Target, a Streptomyces bacterial Ig domain-containing protein (possibly one domain of it): MVGSITVSADHKTVRHGQSVTFAGHVKGVKAGTTLVLQHRMNGKWTTLRTTTVVNRNGNFSIRRAFTAKGNETVRVVTRDGKVMSSPVSVKVS

Starting nanobody: QVQLVESGGGLVQAEGSLRLSCLVSGDISFFAFMGWYRQAPGKQREFVARIINDGTTKYADSVRGRFTISKDNSKKTLYLQMGSLQPEDTAVYYCRLRLRTVYWGQGTQVTVSS

Computed backbone of the complex, before any changes:
Amino acid sequence: MVGSITVSADHKTVRHGQSVTFAGHVKGVKAGTTLVLQHRMNGKWTTLRTTTVVNRNGNFSIRRAFTAKGNETVRVVTRDGKVMSSPVSVKVS
Amino acid sequence: QVQLVESGGGLVQAEGSLRLSCLVSGDISFFAFMGWYRQAPGKQREFVARIINDGTTKYADSVRGRFTISKDNSKKTLYLQMGSLQPEDTAVYYCRLRLRTVYWGQGTQVTVSS
Repeated sequence: MVGSITVSADHKTVRHGQSVTFAGHVKGVKAGTTLVLQHRMNGKWTTLRTTTVVNRNGNFSIRRAFTAKGNETVRVVTRDGKVMSSPVSVKVS
Repeated sequence: QVQLVESGGGLVQAEGSLRLSCLVSGDISFFAFMGWYRQAPGKQREFVARIINDGTTKYADSVRGRFTISKDNSKKTLYLQMGSLQPEDTAVYYCRLRLRTVYWGQGTQVTVSS
């Protein structure tokens, strides 16, 4: 069984210091599983401290403030790294 | 292809109630961000309420406590229950869905008479 994570952002552009909510759905990932937010920096993914938990319907939401200006590319990943979403970009102005 | 169709608008006296519906059509696997916006004549479109796929809601301060957003995933329908309506709630109400892009409905007119 191959798991999947689908995610969307409530805003694609925010001012620095403002929050974005990421919400989505998983398949093949148990309720209660911890999901982490990662950002791409210099071609590598770095795990942020922001986490959430998959609810019993397979849904999740995760909220993060972005302080650095520029384009932030993020994804949602299981803590063990085995299941990950496609990247989502947010412009921070 | 995704389409949004609002219904349930109309004329109502102040302190009355209306329930708006937004039917979502198209082949989509989940609804992450659904919401209602409104636009009064001569004003910018403004946020009213939003619901995300885990049931968490957010409301504009001007409608908190009077309006309730909900959804029925099996019917692919978003609702806005509007209570204690006042003349300033008069507007065209739009359903909004965000996936990769933003989809809007055509709008439904709500008119609240004094």

The site lay mostly on the target's strands, covering Thr6 to Ala9, Thr21 to Gly24, Asn55, Asn59 to Ser61 and Arg63, with Asp10 and Lys12 in loops. Residues are numbered sequentially along each chain, without an antibody numbering scheme.

All structures and binding changes here were computed, not measured, and reflect how a predictive model judged each variant's interface. Each design added mutations to the template, the best nanobody so far. The first template was the starting sequence, which had no reliably predicted position on the target.

## Design 1

With F30G, F33S, N53G and R98H, the modelled interaction got weaker. The mutations stripped two aromatic rings from CDR1, a side chain from CDR2 and a firm positive charge from CDR3. Neither version docked reliably, so contacts could not explain the drop.

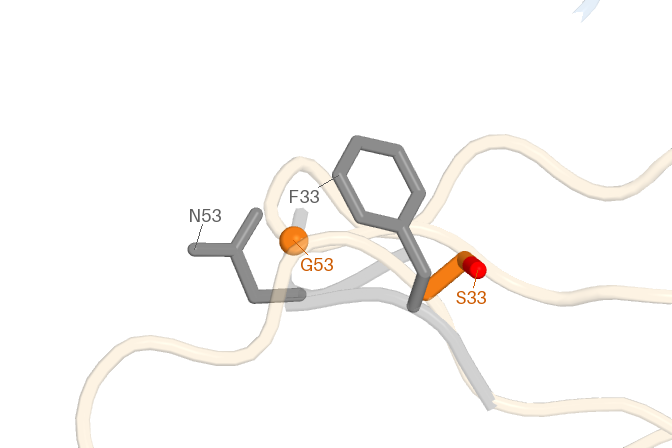
F33S and N53G, with the old binder laid onto the new pose: old side chains are gray and new ones orange, while target residues, blue in these close-ups, are too distant to appear. These views use one predicted model apiece and draw its polar contacts as dashes; the text counts only contacts that most of the models share.

## Design 2

F30L, F33Y, D54T and L99R together underperformed in silico. Removing an acid from CDR2 and adding arginine to CDR3 made the nanobody more positive, but its placement remained uncertain.

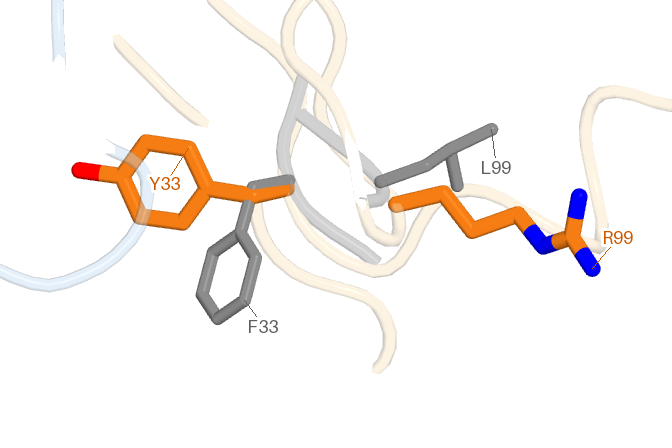
F33Y and L99R, with the old binder laid onto the new pose and no target residue near enough to draw.

## Design 3

The pair F33H and I52T weakened the modelled interaction. Both replaced hydrophobic side chains with smaller, more polar ones, and no dependable interface emerged.

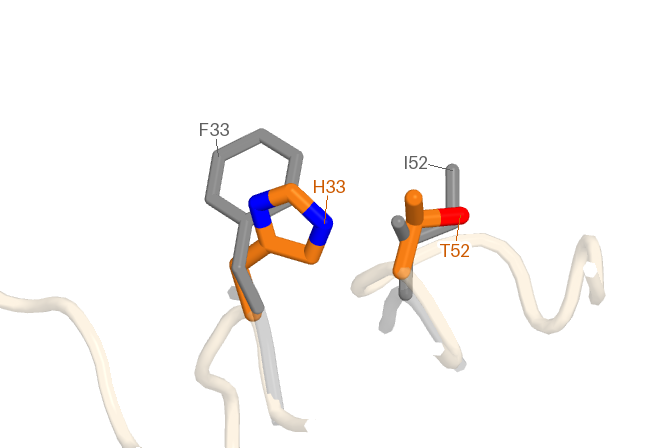
F33H and I52T, with the old binder laid onto the new pose and no target residue within drawing range.

## Design 4

Combining F30N with D54Y gave a weaker modelled interaction. CDR1 lost a ring and CDR2 gained one in place of an acid, without settling the nanobody on the target.

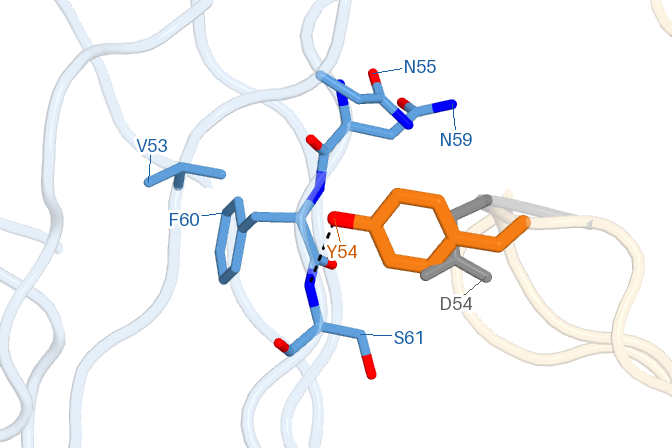
D54Y with target Val53, Asn55, Asn59, Phe60 and Ser61.

## Design 5

The nanobody carrying F30Y and F33I underperformed in silico. These CDR1 mutations added a hydroxyl to one ring and exchanged the other for a branched chain. There were again no trustworthy contacts to compare.

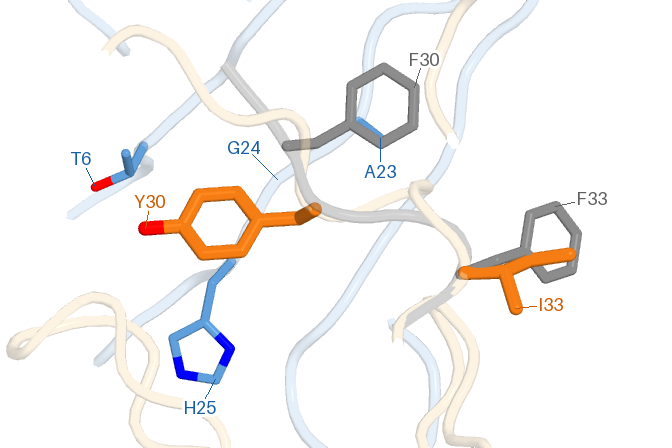
F33I and F30Y with target Thr6, Ala23, Gly24 and His25, the old binder laid onto the new pose.

## Design 6

F30Y, F33L and R100S also left the modelled interaction weaker. This design paired another aliphatic residue at position 33 with one less positive charge in CDR3, and its docking stayed unresolved.

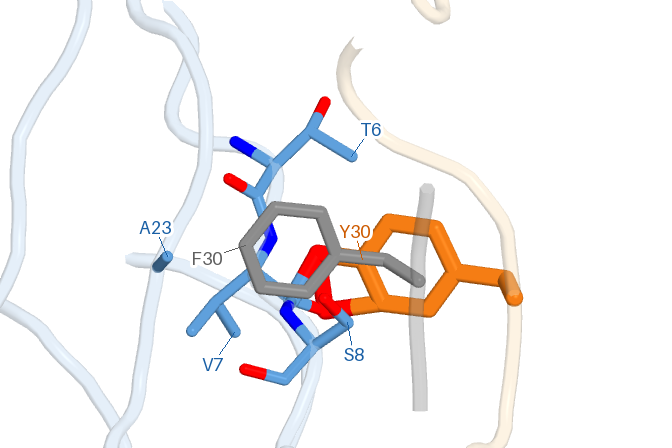
F30Y with target Thr6, Val7, Ser8 and Ala23, the old binder laid onto the new pose.

## Design 7

A design with F30T, F33K, R50K and R98V underperformed in silico. Two CDR1 rings gave way to polar side chains, and two arginines were replaced. Without a credible pose, the cause remained open.

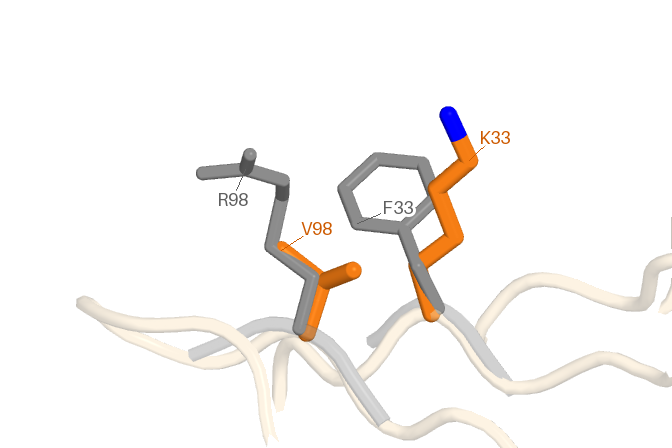
F33K and R98V, with the old binder laid onto the new pose and no target residue close enough to show.

## Design 8

After A32L, F33Y, N53D and R98K, the modelled interaction was weaker. CDR1 grew bulkier, CDR2 gained an acid and position 98 stayed positive. No reliable placement appeared, and the starting sequence remained the template.

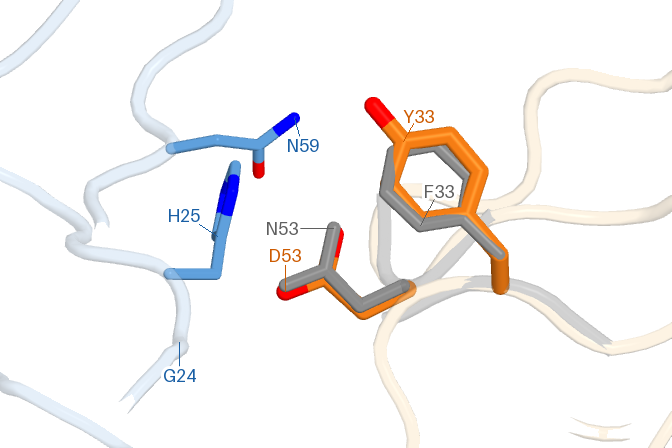
N53D and F33Y with target Gly24, His25 and Asn59, the old binder laid onto the new pose.

## Design 9

With N53G and R98Y, the modelled interaction got stronger, and this design became the template. The nanobody now had a defined pose. Its Gly53 in CDR2 made a backbone hydrogen bond to target Asn59, and Tyr98 in CDR3 rested against target Ser8.

Glycine may have let the loop approach closely, while tyrosine offered a flat face to a strand of small residues. Neither mutation could be credited alone, and N53G had also been part of design 1.

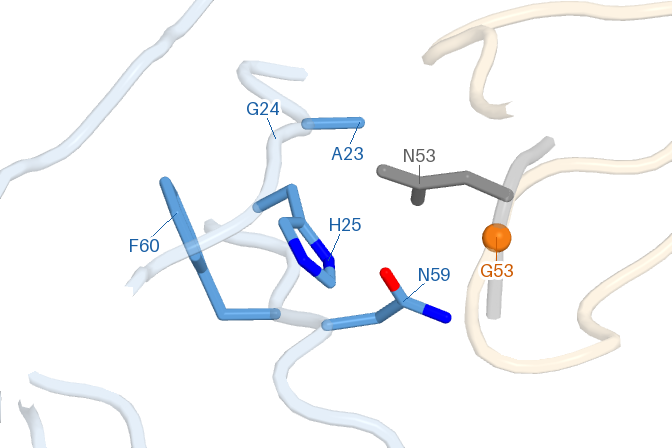
N53G with target Ala23, Gly24, His25, Asn59 and Phe60.

## Design 10

Adding A32P and F33Y made the nanobody underperform in silico. In the template, Ala32 touched target Ala23, and Phe33 lay across target Ser8, Ala9, Asp10, Thr21 and Ala23. Stiffening CDR1 and adding a hydroxyl left the pose uncertain, for reasons the contacts did not reveal.

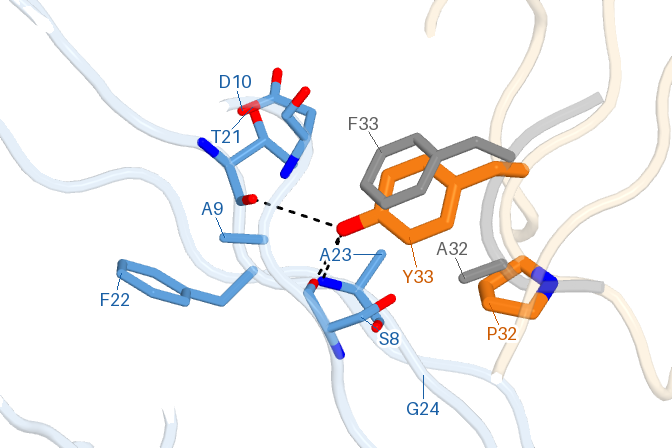
F33Y and A32P with target Ser8 to Asp10 and Thr21 to Gly24.

## Design 11

F33Y with L99F made the modelled interaction far weaker. The template's Leu99 had leaned on target Thr6 and formed a backbone hydrogen bond to Ser8, a target residue also touched by Phe33. Enlarging both side chains may have crowded this arrangement, but the variant docked too uncertainly to tell.

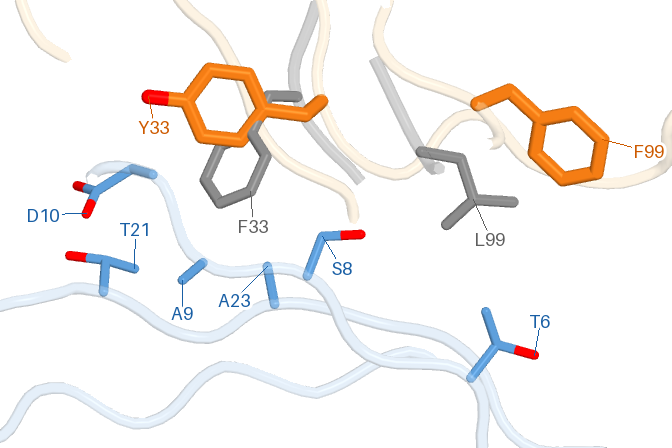
L99F and F33Y with target Thr6, Ser8 and Ala23, the variant laid onto the earlier design's pose.

## Design 12

The set G53A, D54N, Y98W and R100H underperformed in silico. In the template, Gly53 and Asp54 hydrogen-bonded to target Asn59 and Ser61, while Tyr98 and Arg100 lay against target Ser8 and Thr6. The pose became unreliable, perhaps because contacts in CDR2 and CDR3 were disturbed at once.

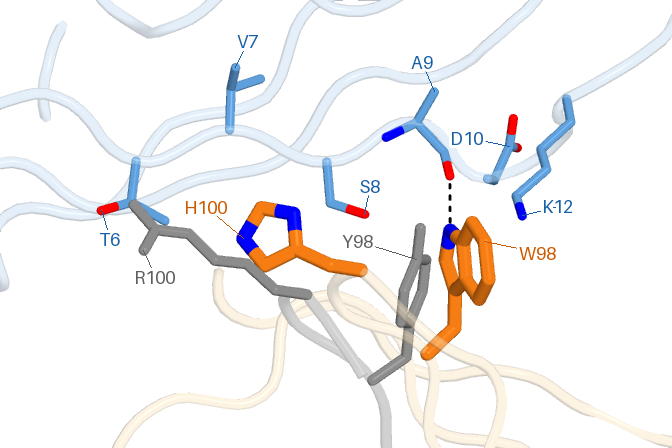
Y98W and R100H with target Thr6 to Asp10 and Lys12.

## Design 13

The modelled interaction became much weaker with F33L, I52P, Y98W and L99P, and no clear pose survived. The nanobody's Ile52 had only grazed the target, but Phe33, Tyr98 and Leu99 had all met target Ser8. Proline lacks a backbone NH, so it may have broken the hydrogen bond at position 99, while leucine could not reproduce the flat face of Phe33.

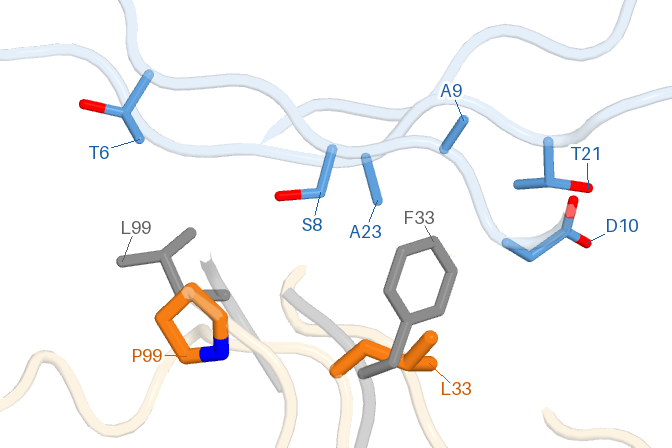
F33L and L99P with target Thr6, Ser8, Thr21 and Ala23, the variant laid onto the earlier design's pose.

## Design 14

A32P, F33Y, K58D and R100E together outperformed the template in silico and were carried forward. Pro32 extended the contact with target Ala23 to Gly24. Tyr33 kept much of the phenylalanine's packing and added hydrogen bonds to the target backbone at Ser8, Thr21 and Ala23. The nanobody's Ser29 gained contacts with target His25, Asn57 and Asn59, while Gly53 lost its bond to Asn59.

Design 10 had the same CDR1 mutations, so the difference lay in one or both charge reversals. Contacts did not explain it: position 58 had no steady partner before or after, and Glu100 touched target Thr6 as arginine had.

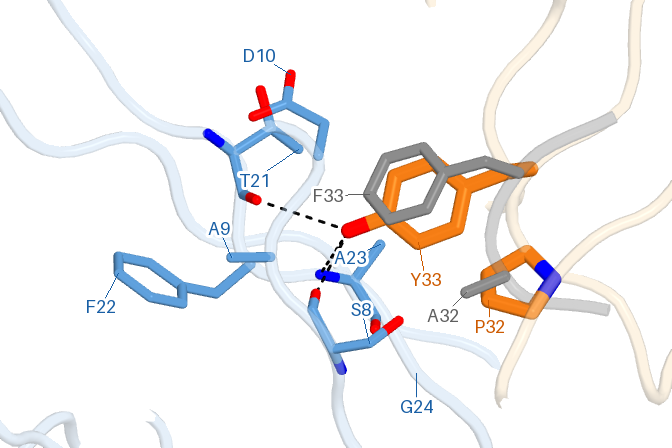
F33Y and A32P beside target Ser8, Asp10, Thr21, Ala23 and Gly24.

## Design 15

With F30S, L99F and E100N, the nanobody underperformed by a wide margin in silico. Phe30 had packed against target His25 and Lys27, whereas serine held no lasting contact. Phe99 still lay on target Thr6 and Val7 but lost the backbone hydrogen bond to Ser8. Asn100 left Thr6 and only brushed Ser8. The nanobody's Ser29 contacts also disappeared, although Gly53 regained its bond to target Asn59.

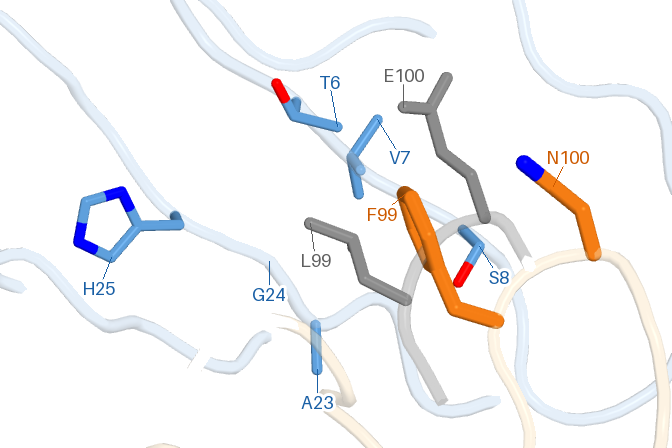
L99F and E100N with target Thr6 to Ser8 and Ala23 to His25.

## Design 16

L99F and E100N on their own weakened the modelled interaction. Phe99 touched only target Ser8, without leucine's backbone hydrogen bond, and Asn100 merely skimmed target Ser8 and Lys12. The nanobody's Ser29 contacts were lost again, while Asp54 gained packing on target Asn59 and Phe60. The drop was smaller than in design 15, suggesting that F30S had been costly there.

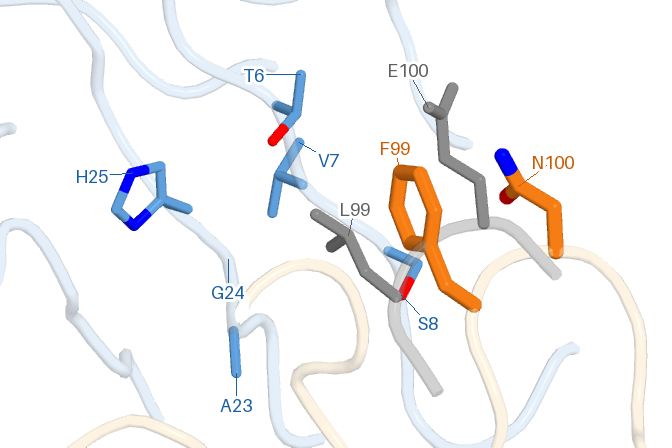
L99F and E100N beside target Thr6, Val7, Ser8 and His25.

## Design 17

Y33G, R50N, Y98K and L99Q produced a far weaker modelled interaction, with no dependable pose. They removed the Tyr33 ring and its hydrogen bonds, the charge behind Arg50's salt bridge to target Asp10, and the Tyr98 and Leu99 side chains that lay along target Thr6 to Ser8. The combined loss probably left too little to anchor the nanobody.

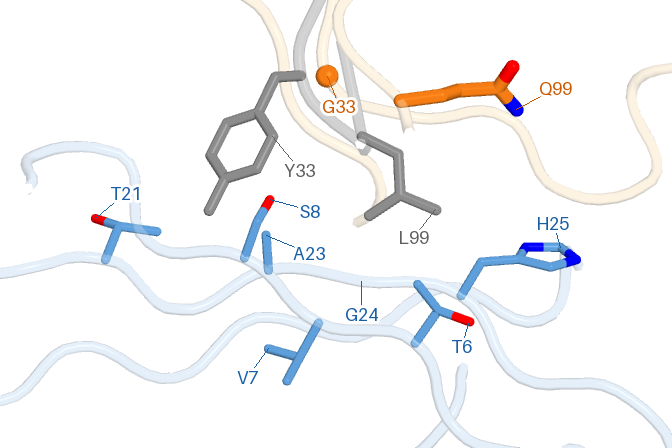
Y33G and L99Q with target Thr6, Ser8, Thr21 and Ala23, the variant laid onto the earlier design's pose.

## Design 18

Under L99F, E100N and V102P, the modelled interaction got stronger, making this the new template. Phe99 packed against target Thr6 and Ser8 without leucine's hydrogen bond. Asn100, leaving Thr6, made backbone hydrogen bonds with target Ser8 and Lys12 and a further bond to Ser8. The nanobody's Tyr33 and Arg50 gained contacts with target Thr21, while Ser29 lost its contacts.

Only V102P separated this design from design 16, yet neither valine nor proline steadily touched the target. Proline may have held CDR3 in a shape that let Asn100 form its bonds.

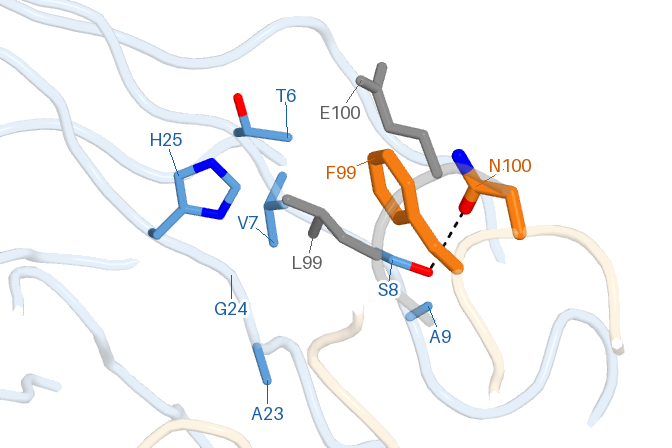
L99F and E100N with target Thr6 to Ala9 and Ala23 to His25.

## Design 19

The combination of Y33S and D54E greatly underperformed in silico and was not kept. Tyr33 had bridged two target strands, and Asp54 had packed on target Asn59 and Phe60 while hydrogen-bonding to Ser61. Serine was probably too short to span the strands, and glutamate may have been too long for the Ser61 bonds. The pose became uncertain, and the two effects could not be separated.

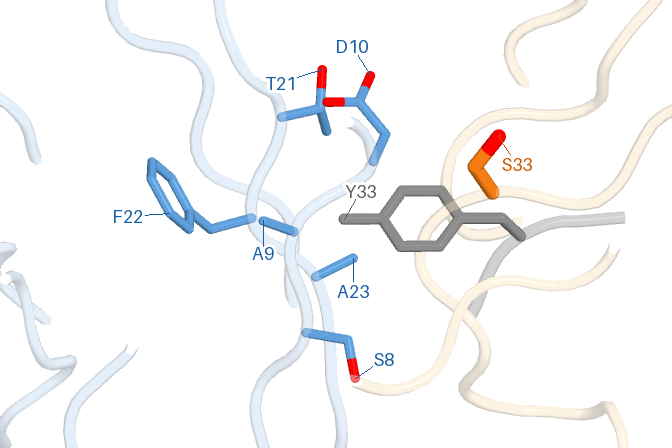
Y33S with target Ser8 to Asp10 and Thr21 to Ala23.

## What the predictions favored

Design 18 was the best overall, carrying A32P, F33Y, N53G, K58D, R98Y, L99F, R100N and V102P. Its modelled interaction was far stronger than the starting nanobody's, though the predicted interface was only moderately confident.

Final nanobody: QVQLVESGGGLVQAEGSLRLSCLVSGDISFFPYMGWYRQAPGKQREFVARIIGDGTTDYADSVRGRFTISKDNSKKTLYLQMGSLQPEDTAVYYCRLYFNTPYWGQGTQVTVSS

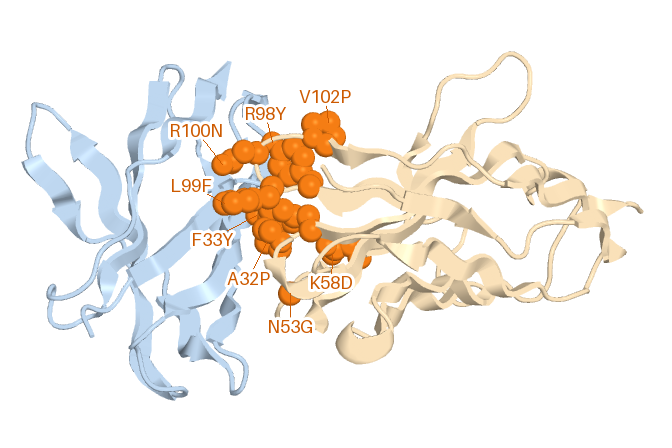
The whole final complex, with the target pale blue, the binder pale orange and side chains that differ from the start as orange spheres.

The predictions favored flat side chains against the target's small strand residues, backed by hydrogen bonds. Nanobody Tyr33 was central, covering target Ser8 to Asp10, Thr21 and Ala23 and bonding to their exposed backbone, with Pro32 also on Ala23. In CDR2, they favored positive Arg50 opposite target Asp10, despite nearby target Arg63, along with Gly53 at Asn59 and the short acid Asp54 at Ser61. In CDR3, rings at 98 and 99 met target Asp10, Thr6 and Ser8, and polar Asn100 bonded to Ser8 and Lys12.

Context mattered: Pro32 and Tyr33 succeeded only in designs that also replaced Lys58 and Arg100, and Phe99 with Asn100 only alongside Pro102. The predictions argued against shrinking Phe30 to serine and, less directly because other mutations came too, against tryptophan at 98, replacing Arg50 or Asp54, or giving up a phenylalanine or tyrosine ring at 33.